# Mutating a nanobody against a cold shock domain

The target was a cold shock domain-containing protein from Vibrionaceae, possibly one domain of it: MANHRGYITVYEPLKGIGFIRRDRGKDVFLHYSNLDCPEESIIPGAYVTFELKDTPKGPRAEKIQVIGSID

The starting binder was a 122-residue nanobody, numbered sequentially rather than by an antibody scheme: QVQLQESGGGLVQAGGSLRLSCAVSGSIYSFGFTDWYRQAPGKQRELVASLMSGGIKAYADSVKGRFTITRDNAKNTVYLQMNSLKPEDTAVYYCHANSSELTTYSDDDHYWGQGTQVTVSS

Structure prediction before any mutation:
Amino acid sequence: MANHRGYITVYEPLKGIGFIRRDRGKDVFLHYSNLDCPEESIIPGAYVTFELKDTPKGPRAEKIQVIGSID
Amino acid sequence: QVQLQESGGGLVQAGGSLRLSCAVSGSIYSFGFTDWYRQAPGKQRELVASLMSGGIKAYADSVKGRFTITRDNAKNTVYLQMNSLKPEDTAVYYCHANSSELTTYSDDDHYWGQGTQVTVSS
């Protein structure tokens, strides 16, 4: 089970990139190739689970699944 | 040692309400998030509701508008208010919490309750 949570702030479908906001810390980069869910579900406010990978360019999400939406 | 204990499950008629409680025992206050999951027979466990430590709430689409997650910090307890219950809400409900939110460390800080049965009759 992925141990990180956040919600989608922005997603650019033509580029396949976006960001996940966490409760604390930097926004986490999302690339469509790391989705374990339909791309259509990646909309602002979607609530996601993910694995976090620290990279030299910043935090990046992997195994991203939409599990709900923020209220 | 941190422990989660659910209560408040039971049998209720469709259209009714229940409130589940998840009491946290031990000396830990700082969870990154607290969740309610449910699992019906023959189905995979699914998220029902989540509360981030900063107050953001999230819900599965199937319960949004009917269920509300809240926290009472003084009692170290998280609640799930379930209204307009349907037979398809029948499941074992599990409380889940995680204390880590900023690291790539393992899942060692995941805590689960034992579950409480909710049965909604038509």

The site spanned the target's N-terminal residues, the strand residues R5, Y7 and Y47, the R22–R24 loop and the C-terminal tail. Initially, the binder's CDR1 met target R5, CDR2 lay across D23, Y47 and the tail, and CDR3 reached R24 and the N-terminus. All structures and effects on binding were computed, not measured, and reflect how a prediction model judged each interface. Each design was made from, and compared with, the best one so far, called the working design.

## F33Y+A58L+D107Y

This design ranked far worse and could not be placed confidently on the target. Binder F33 had rested on target R5 and A58 on target Y47 and I70, while D107 had no stable contact. All three side chains grew, so crowding was one possible cause.

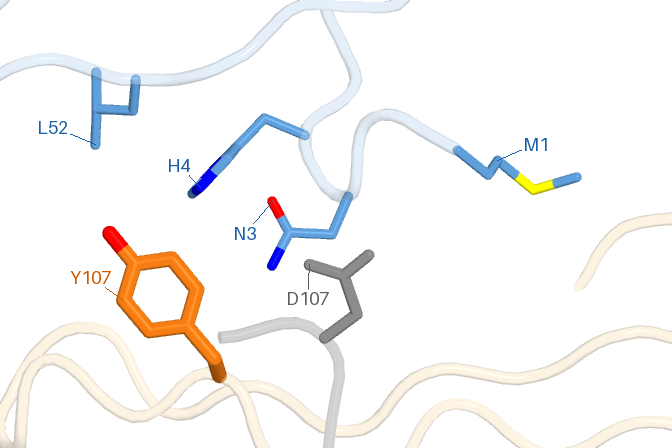
D107Y overlaid on the earlier pose near target M1, N3, H4 and L52, with the old side chain gray, the new one orange and target residues blue. In every panel, a dashed line is a polar contact in that particular model; a bond that most other predictions lack is treated as absent in the text.

## F33P+N98L+L102G

These mutations were predicted to be helpful and gave the new working design. Binder P33 lay against target D23 instead of R5, while L98, replacing an asparagine that only grazed target N3, took up packing on R5. Leucine may suit the aliphatic stem of that arginine. G102 traded packing on target R24 for a backbone hydrogen bond, and binder S100 and Y105 also bonded to R24, although E101 lost its salt bridge there.

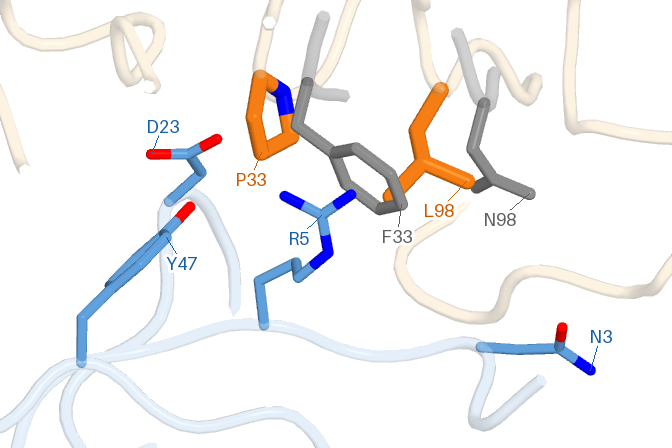
F33P and N98L with target N3, R5, D23 and Y47.

## I56T+H96R+E101Q

The design ranked worse. Binder T56 still touched target I70 but, being smaller and more polar than isoleucine, no longer packed on Y7. R96 brought a positive charge near target R5, a likely source of repulsion. Q101 lost a marginal contact with target R24, and two neighboring hydrogen bonds to R24 disappeared.

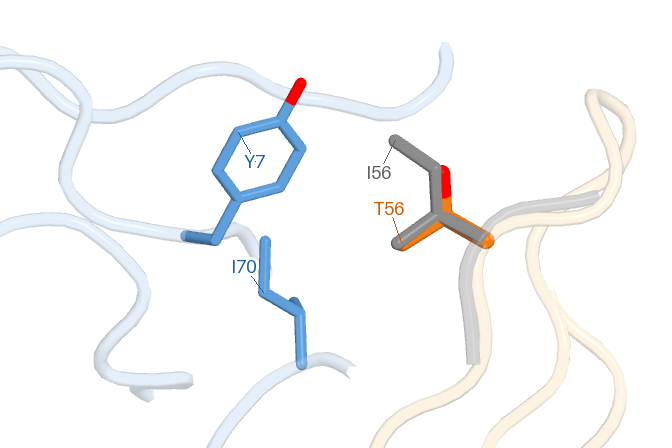
I56T beside target Y7 and I70.

## S30R+G54F+K57D

A large loss was predicted, with no reliable pose. Binder S30 and G54 had only brushed target R24 and D23, whereas K57 had paired its backbone with target D71. The mutations might have put like charges near R24 and D71, but no new contacts could confirm this.

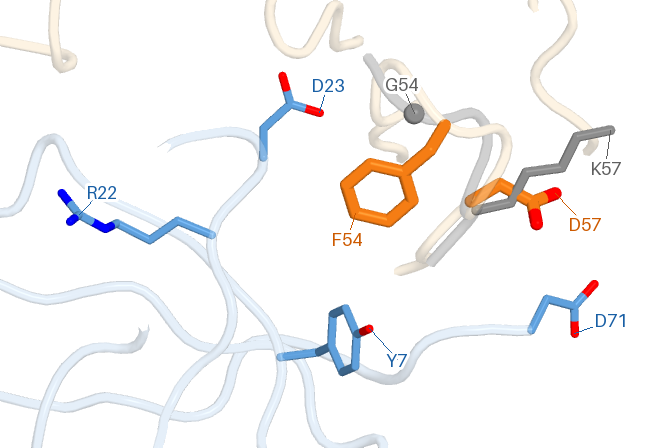
K57D and G54F with target Y7, R22, D23 and D71.

## S100E+T104I+Y105L

This combination was expected to reduce affinity sharply. Binder E100 replaced a backbone hydrogen bond to target R24 with a salt bridge, but also approached the negative target D23. I104 made no lasting contact, and L105 gave up the tyrosine's contacts with target N3, H4 and R24. The new ion pair apparently could not offset these costs.

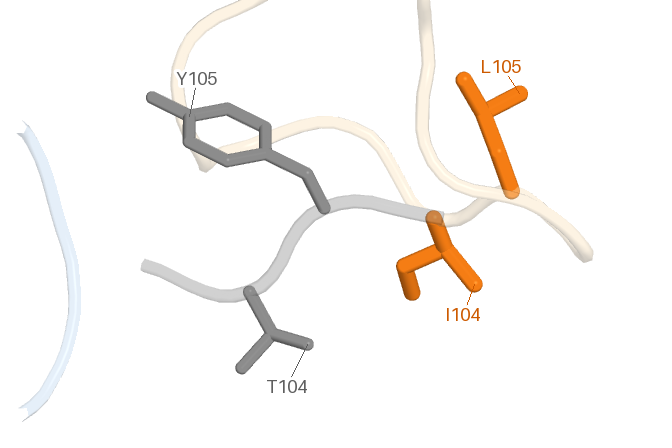
Y105L and T104I, with the old binder overlaid on the new pose and no target residue near enough to draw.

## S30G+I56L+S100D

The design ranked far worse. Binder L56 preserved the packing on target Y7 and I70, and G30 gave up only a glancing contact. The likelier trouble lay in CDR3: D100 scarcely reached target R24, which S100 had bonded through its backbone, and binder Y105 and D107 lost hydrogen bonds to target R24 and N3, respectively.

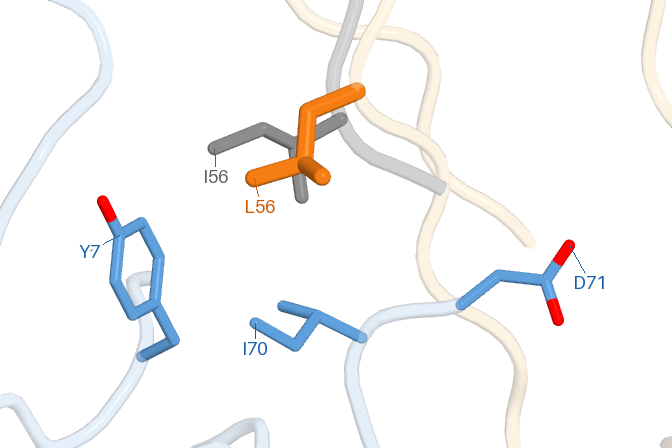
I56L with target Y7, I70 and D71.

## Y59Q+S100Q+Y105Q

The three glutamines were predicted to diminish binding greatly. Binder Q59 kept the backbone pairing with target S69 but swapped ring packing on D71 for a hydrogen bond. Q100 merely leaned on target R24, and Q105 abandoned N3, H4 and R24 for a faint touch on L52. New hydrogen bonds elsewhere did not appear to compensate.

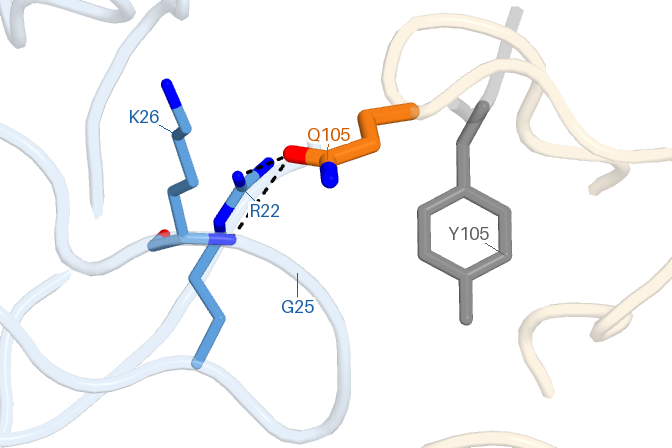
Y105Q with target R22, G25 and K26, the old binder overlaid on the new pose.

## M52T+E101R+Y105P

These mutations were predicted to be very harmful. Binder M52 had spanned target Y7, D23 and Y47, whereas the shorter T52 reached only D23. R101 found no partner, P105 hardly touched target H4, and binder S100 and G102 lost their bonds to target R24. Both CDR2 and CDR3 therefore seemed to loosen.

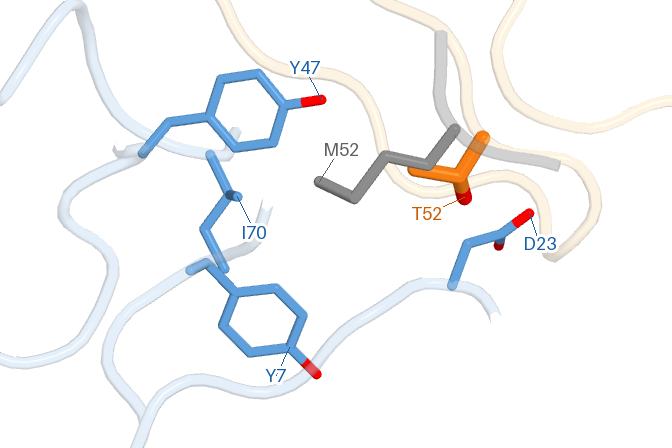
M52T with target Y7, D23, Y47 and I70.

## G32W+M52K+S100Q

The design ranked far worse, and its pose was uncertain. Binder K52 put a charge where methionine had packed on target Y7 and Y47, and W32 added bulk where glycine had skimmed target D23. Either could have been disruptive, as could replacing S100 beside target R24.

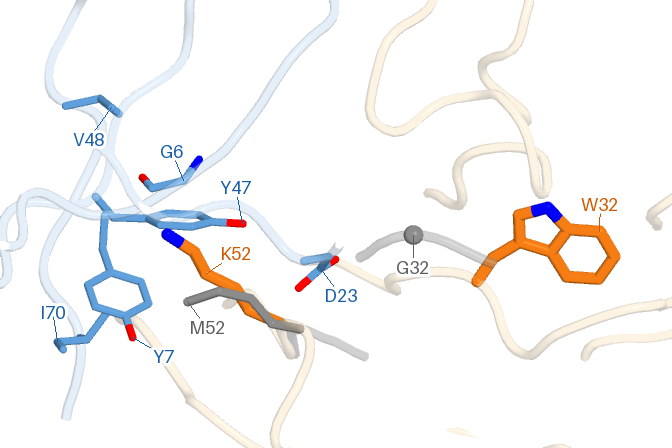
M52K and G32W overlaid on the earlier pose, with target G6, Y7, D23, Y47, V48 and I70.

## D35G+Y59P+T104I

A steep predicted loss followed, without a dependable pose. Binder G35 removed the carboxylate that had paired with target R5. Proline lacks an amide hydrogen, so P59 may have broken the backbone pairing with target S69. T104 had made only slight contacts to begin with.

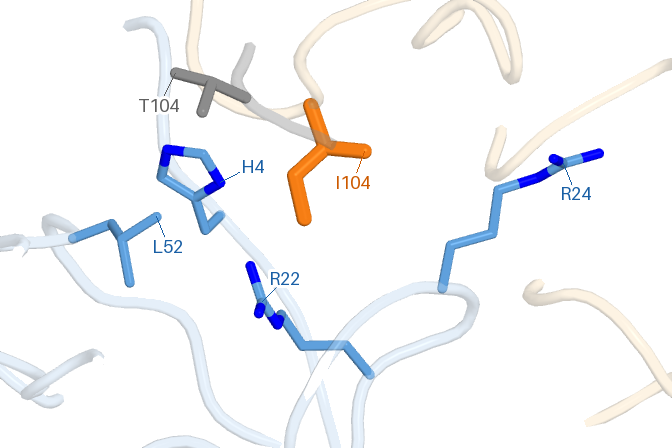
T104I with target H4, R22, R24 and L52.

## P33K+Y59R+S106D

This design was expected to reduce affinity substantially and had no convincing pose. Binder P33 had packed on target D23, Y59 had lain along S69 and D71, and S106 had grazed N3. Although both new positive charges had target aspartates nearby, K33 might also have been repelled by target R5.

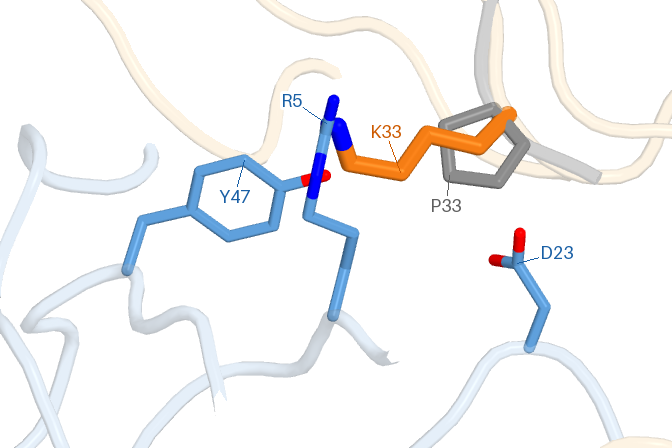
P33K overlaid on the earlier pose, with target R5, D23 and Y47.

## S50R+S53A+S100G

The design ranked far worse, again without a settled pose. Binder S50 had hydrogen-bonded to target Y47, and the backbones of S53 and S100 to target D23 and R24. A long, positive R50 plausibly fitted poorly beside target Y47 and R5, though its effect was not isolated.

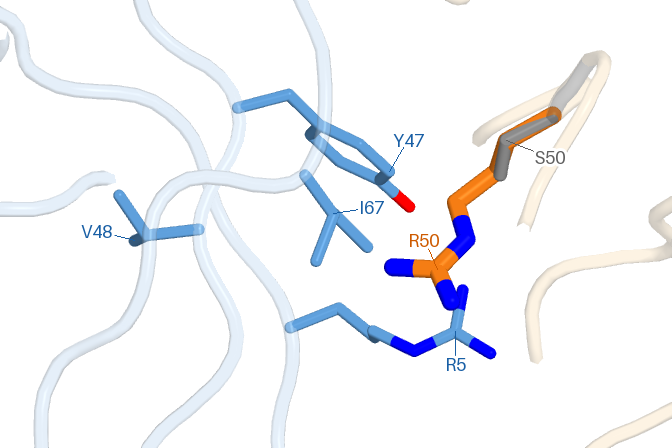
S50R overlaid on the earlier pose, with target R5, Y47, V48 and I67.

## Y59F+T104V+Y105D

This set was predicted to boost binding and became the working design. Binder F59 retained the contacts with target S69 and D71, while CDR3 rearranged. V104 left its faint contacts with target H4 and L52 to pack on R24 and G25. D105 exchanged the tyrosine's contacts for packing on target L52 and a salt bridge with R22, a pairing unavailable to the leucine, glutamine and proline tried earlier. Binder S50 gained a hydrogen bond to target R5. Together these gains seemed to outweigh the lost backbone bonds from binder S100 and G102 to target R24.

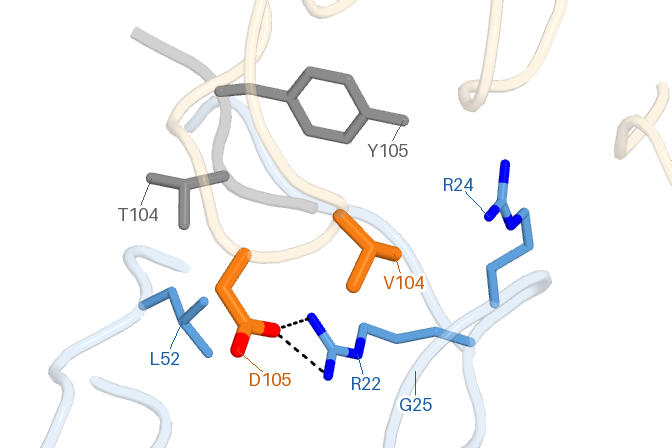
Y105D and T104V with target R22, R24, G25 and L52, the old binder overlaid on the new pose.

## G54S+F59Y+D107E

The outcome was a predicted loss. Binder S54 lost glycine's backbone hydrogen bond to target D23, while Y59 matched the contacts of F59. D107 had packed on target N3 and bonded to H4, but E107 only brushed N3, suggesting that side-chain length mattered there. Binder S50 also lost its bond to target R5.

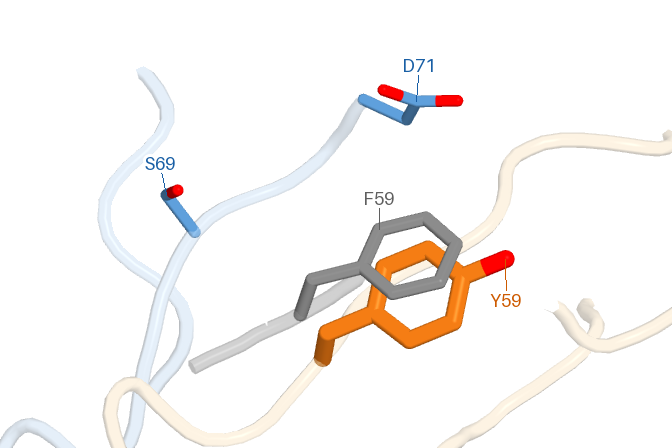
F59Y beside target S69 and D71.

## F31Q+D35W+M52H

The design ranked far worse, and the pose shifted. Binder W35 packed on target R5 and bonded to Y47, but could not reproduce the aspartate's salt bridge. H52 bonded to target D23 yet lost Y7, and Q31 let go of target R24. The new polar contacts were apparently poor substitutes for charge pairing and hydrophobic packing.

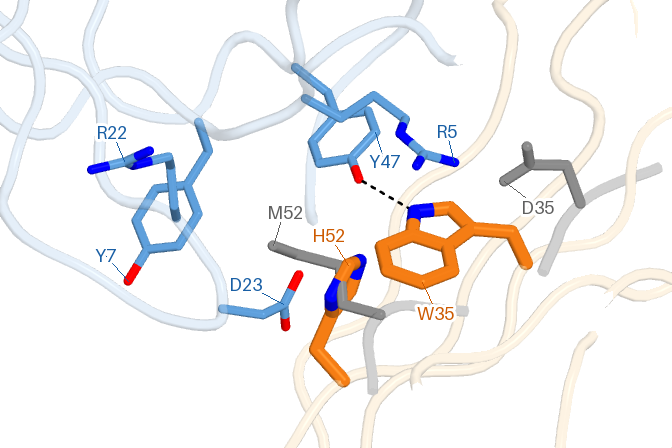
M52H and D35W with target R5, Y7, R22, D23 and Y47.

## G54K+K57G+F59W

These mutations were predicted to diminish binding markedly. Binder K54 added a hydrogen bond to target D23, but G57 lost the backbone pairing with target D71, perhaps through greater flexibility. W59 stayed bonded to target S69 but no longer packed on D71, so a weaker hold on the tail was a plausible cause.

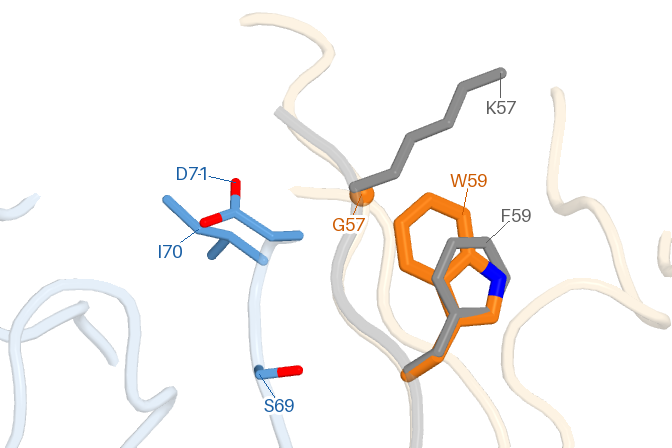
F59W and K57G along target S69, I70 and D71.

## P33S+D35L+G54T

The design ranked far worse and moved on the target. Binder S33 and T54 lost their contacts with target R5 and D23, and L35 lay on target P44 instead of pairing with R5. Every replacement of binder D35 had now accompanied a displaced or uncertain pose, suggesting that its salt bridge anchored the nanobody.

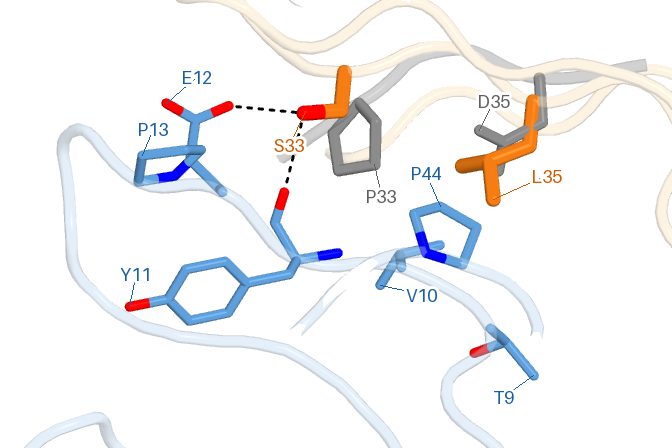
P33S and D35L with target T9–P13 and P44, the old binder overlaid on the new pose.

## G54D+I56V+T103G

This design was expected to enhance affinity and was carried forward as the working design. Binder V56 kept the packing on target Y7 and I70, D54 lost the backbone bond to target D23, and the previously unengaged position 103 just touched target R24. Binder M52 gained packing on target R22 and D107 bonded to N3, although D105 approached the like-charged target D54. These contacts did not clearly explain the gain.

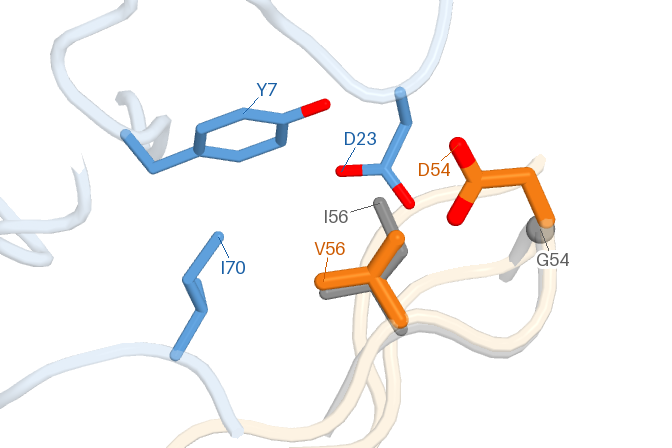
I56V and G54D with target Y7, D23 and I70.

## Y29T+G32T+F59Y

The design ranked worse. Binder position 29 remained off the target and Y59 kept the contacts of F59, while T32 turned a glancing contact with target D23 into a hydrogen bond. However, binder D54 came near that same negative residue, and binder P33 and S50 lost contacts with target R5, which may have outweighed the new bond.

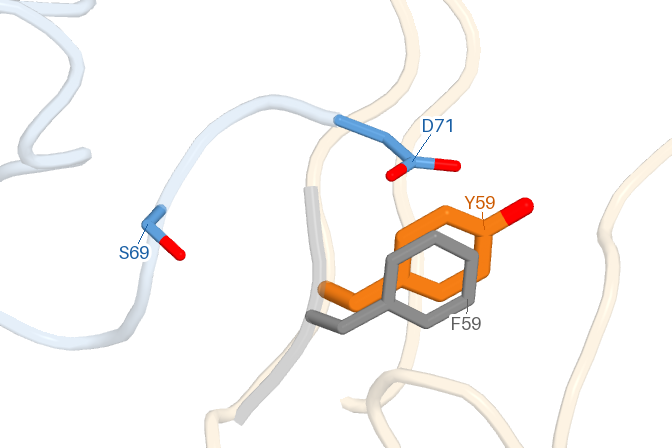
F59Y with target S69 and D71.

## The final design

The best design came from G54D+I56V+T103G, added to F33P+N98L+L102G and Y59F+T104V+Y105D. It ranked far better than the start and had a confidently predicted interface.

Its sequence was: QVQLQESGGGLVQAGGSLRLSCAVSGSIYSFGPTDWYRQAPGKQRELVASLMSDGVKAFADSVKGRFTITRDNAKNTVYLQMNSLKPEDTAVYYCHALSSEGGVDSDDDHYWGQGTQVTVSS

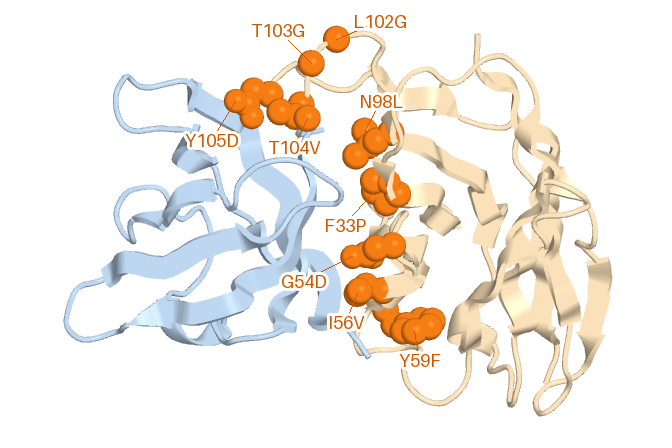
The final complex, with the target pale blue, the binder pale orange and side chains differing from the start as orange spheres.

## What the target wanted from a binder

Because mutations always came in groups, preferences at single positions remained inferences. Around target R5, the predictions favored an acidic binder D35, hydrogen bonds from Y37 and a small S50, and nonpolar packing from P33 and L98. The target's Y7, Y47 and I70 surface suited a flexible, hydrophobic binder M52 beside compact V56 and A58. Binder S53 bonded to target D23, while K57 and F59 paired with the backbone of the target's tail, with phenylalanine the favored ring.

In CDR3, the predictions favored binder V104 against target R24 and G25, and short acidic side chains at 105, for target R22, and 107, for target N3 and H4. They disfavored designs that replaced binder D35, M52, K57 or S100, put positive charges near target R5, or added bulk at binder positions 32, 50 and 58. An extra hydrogen bond or salt bridge generally did not improve the ranking when established contacts were lost with it.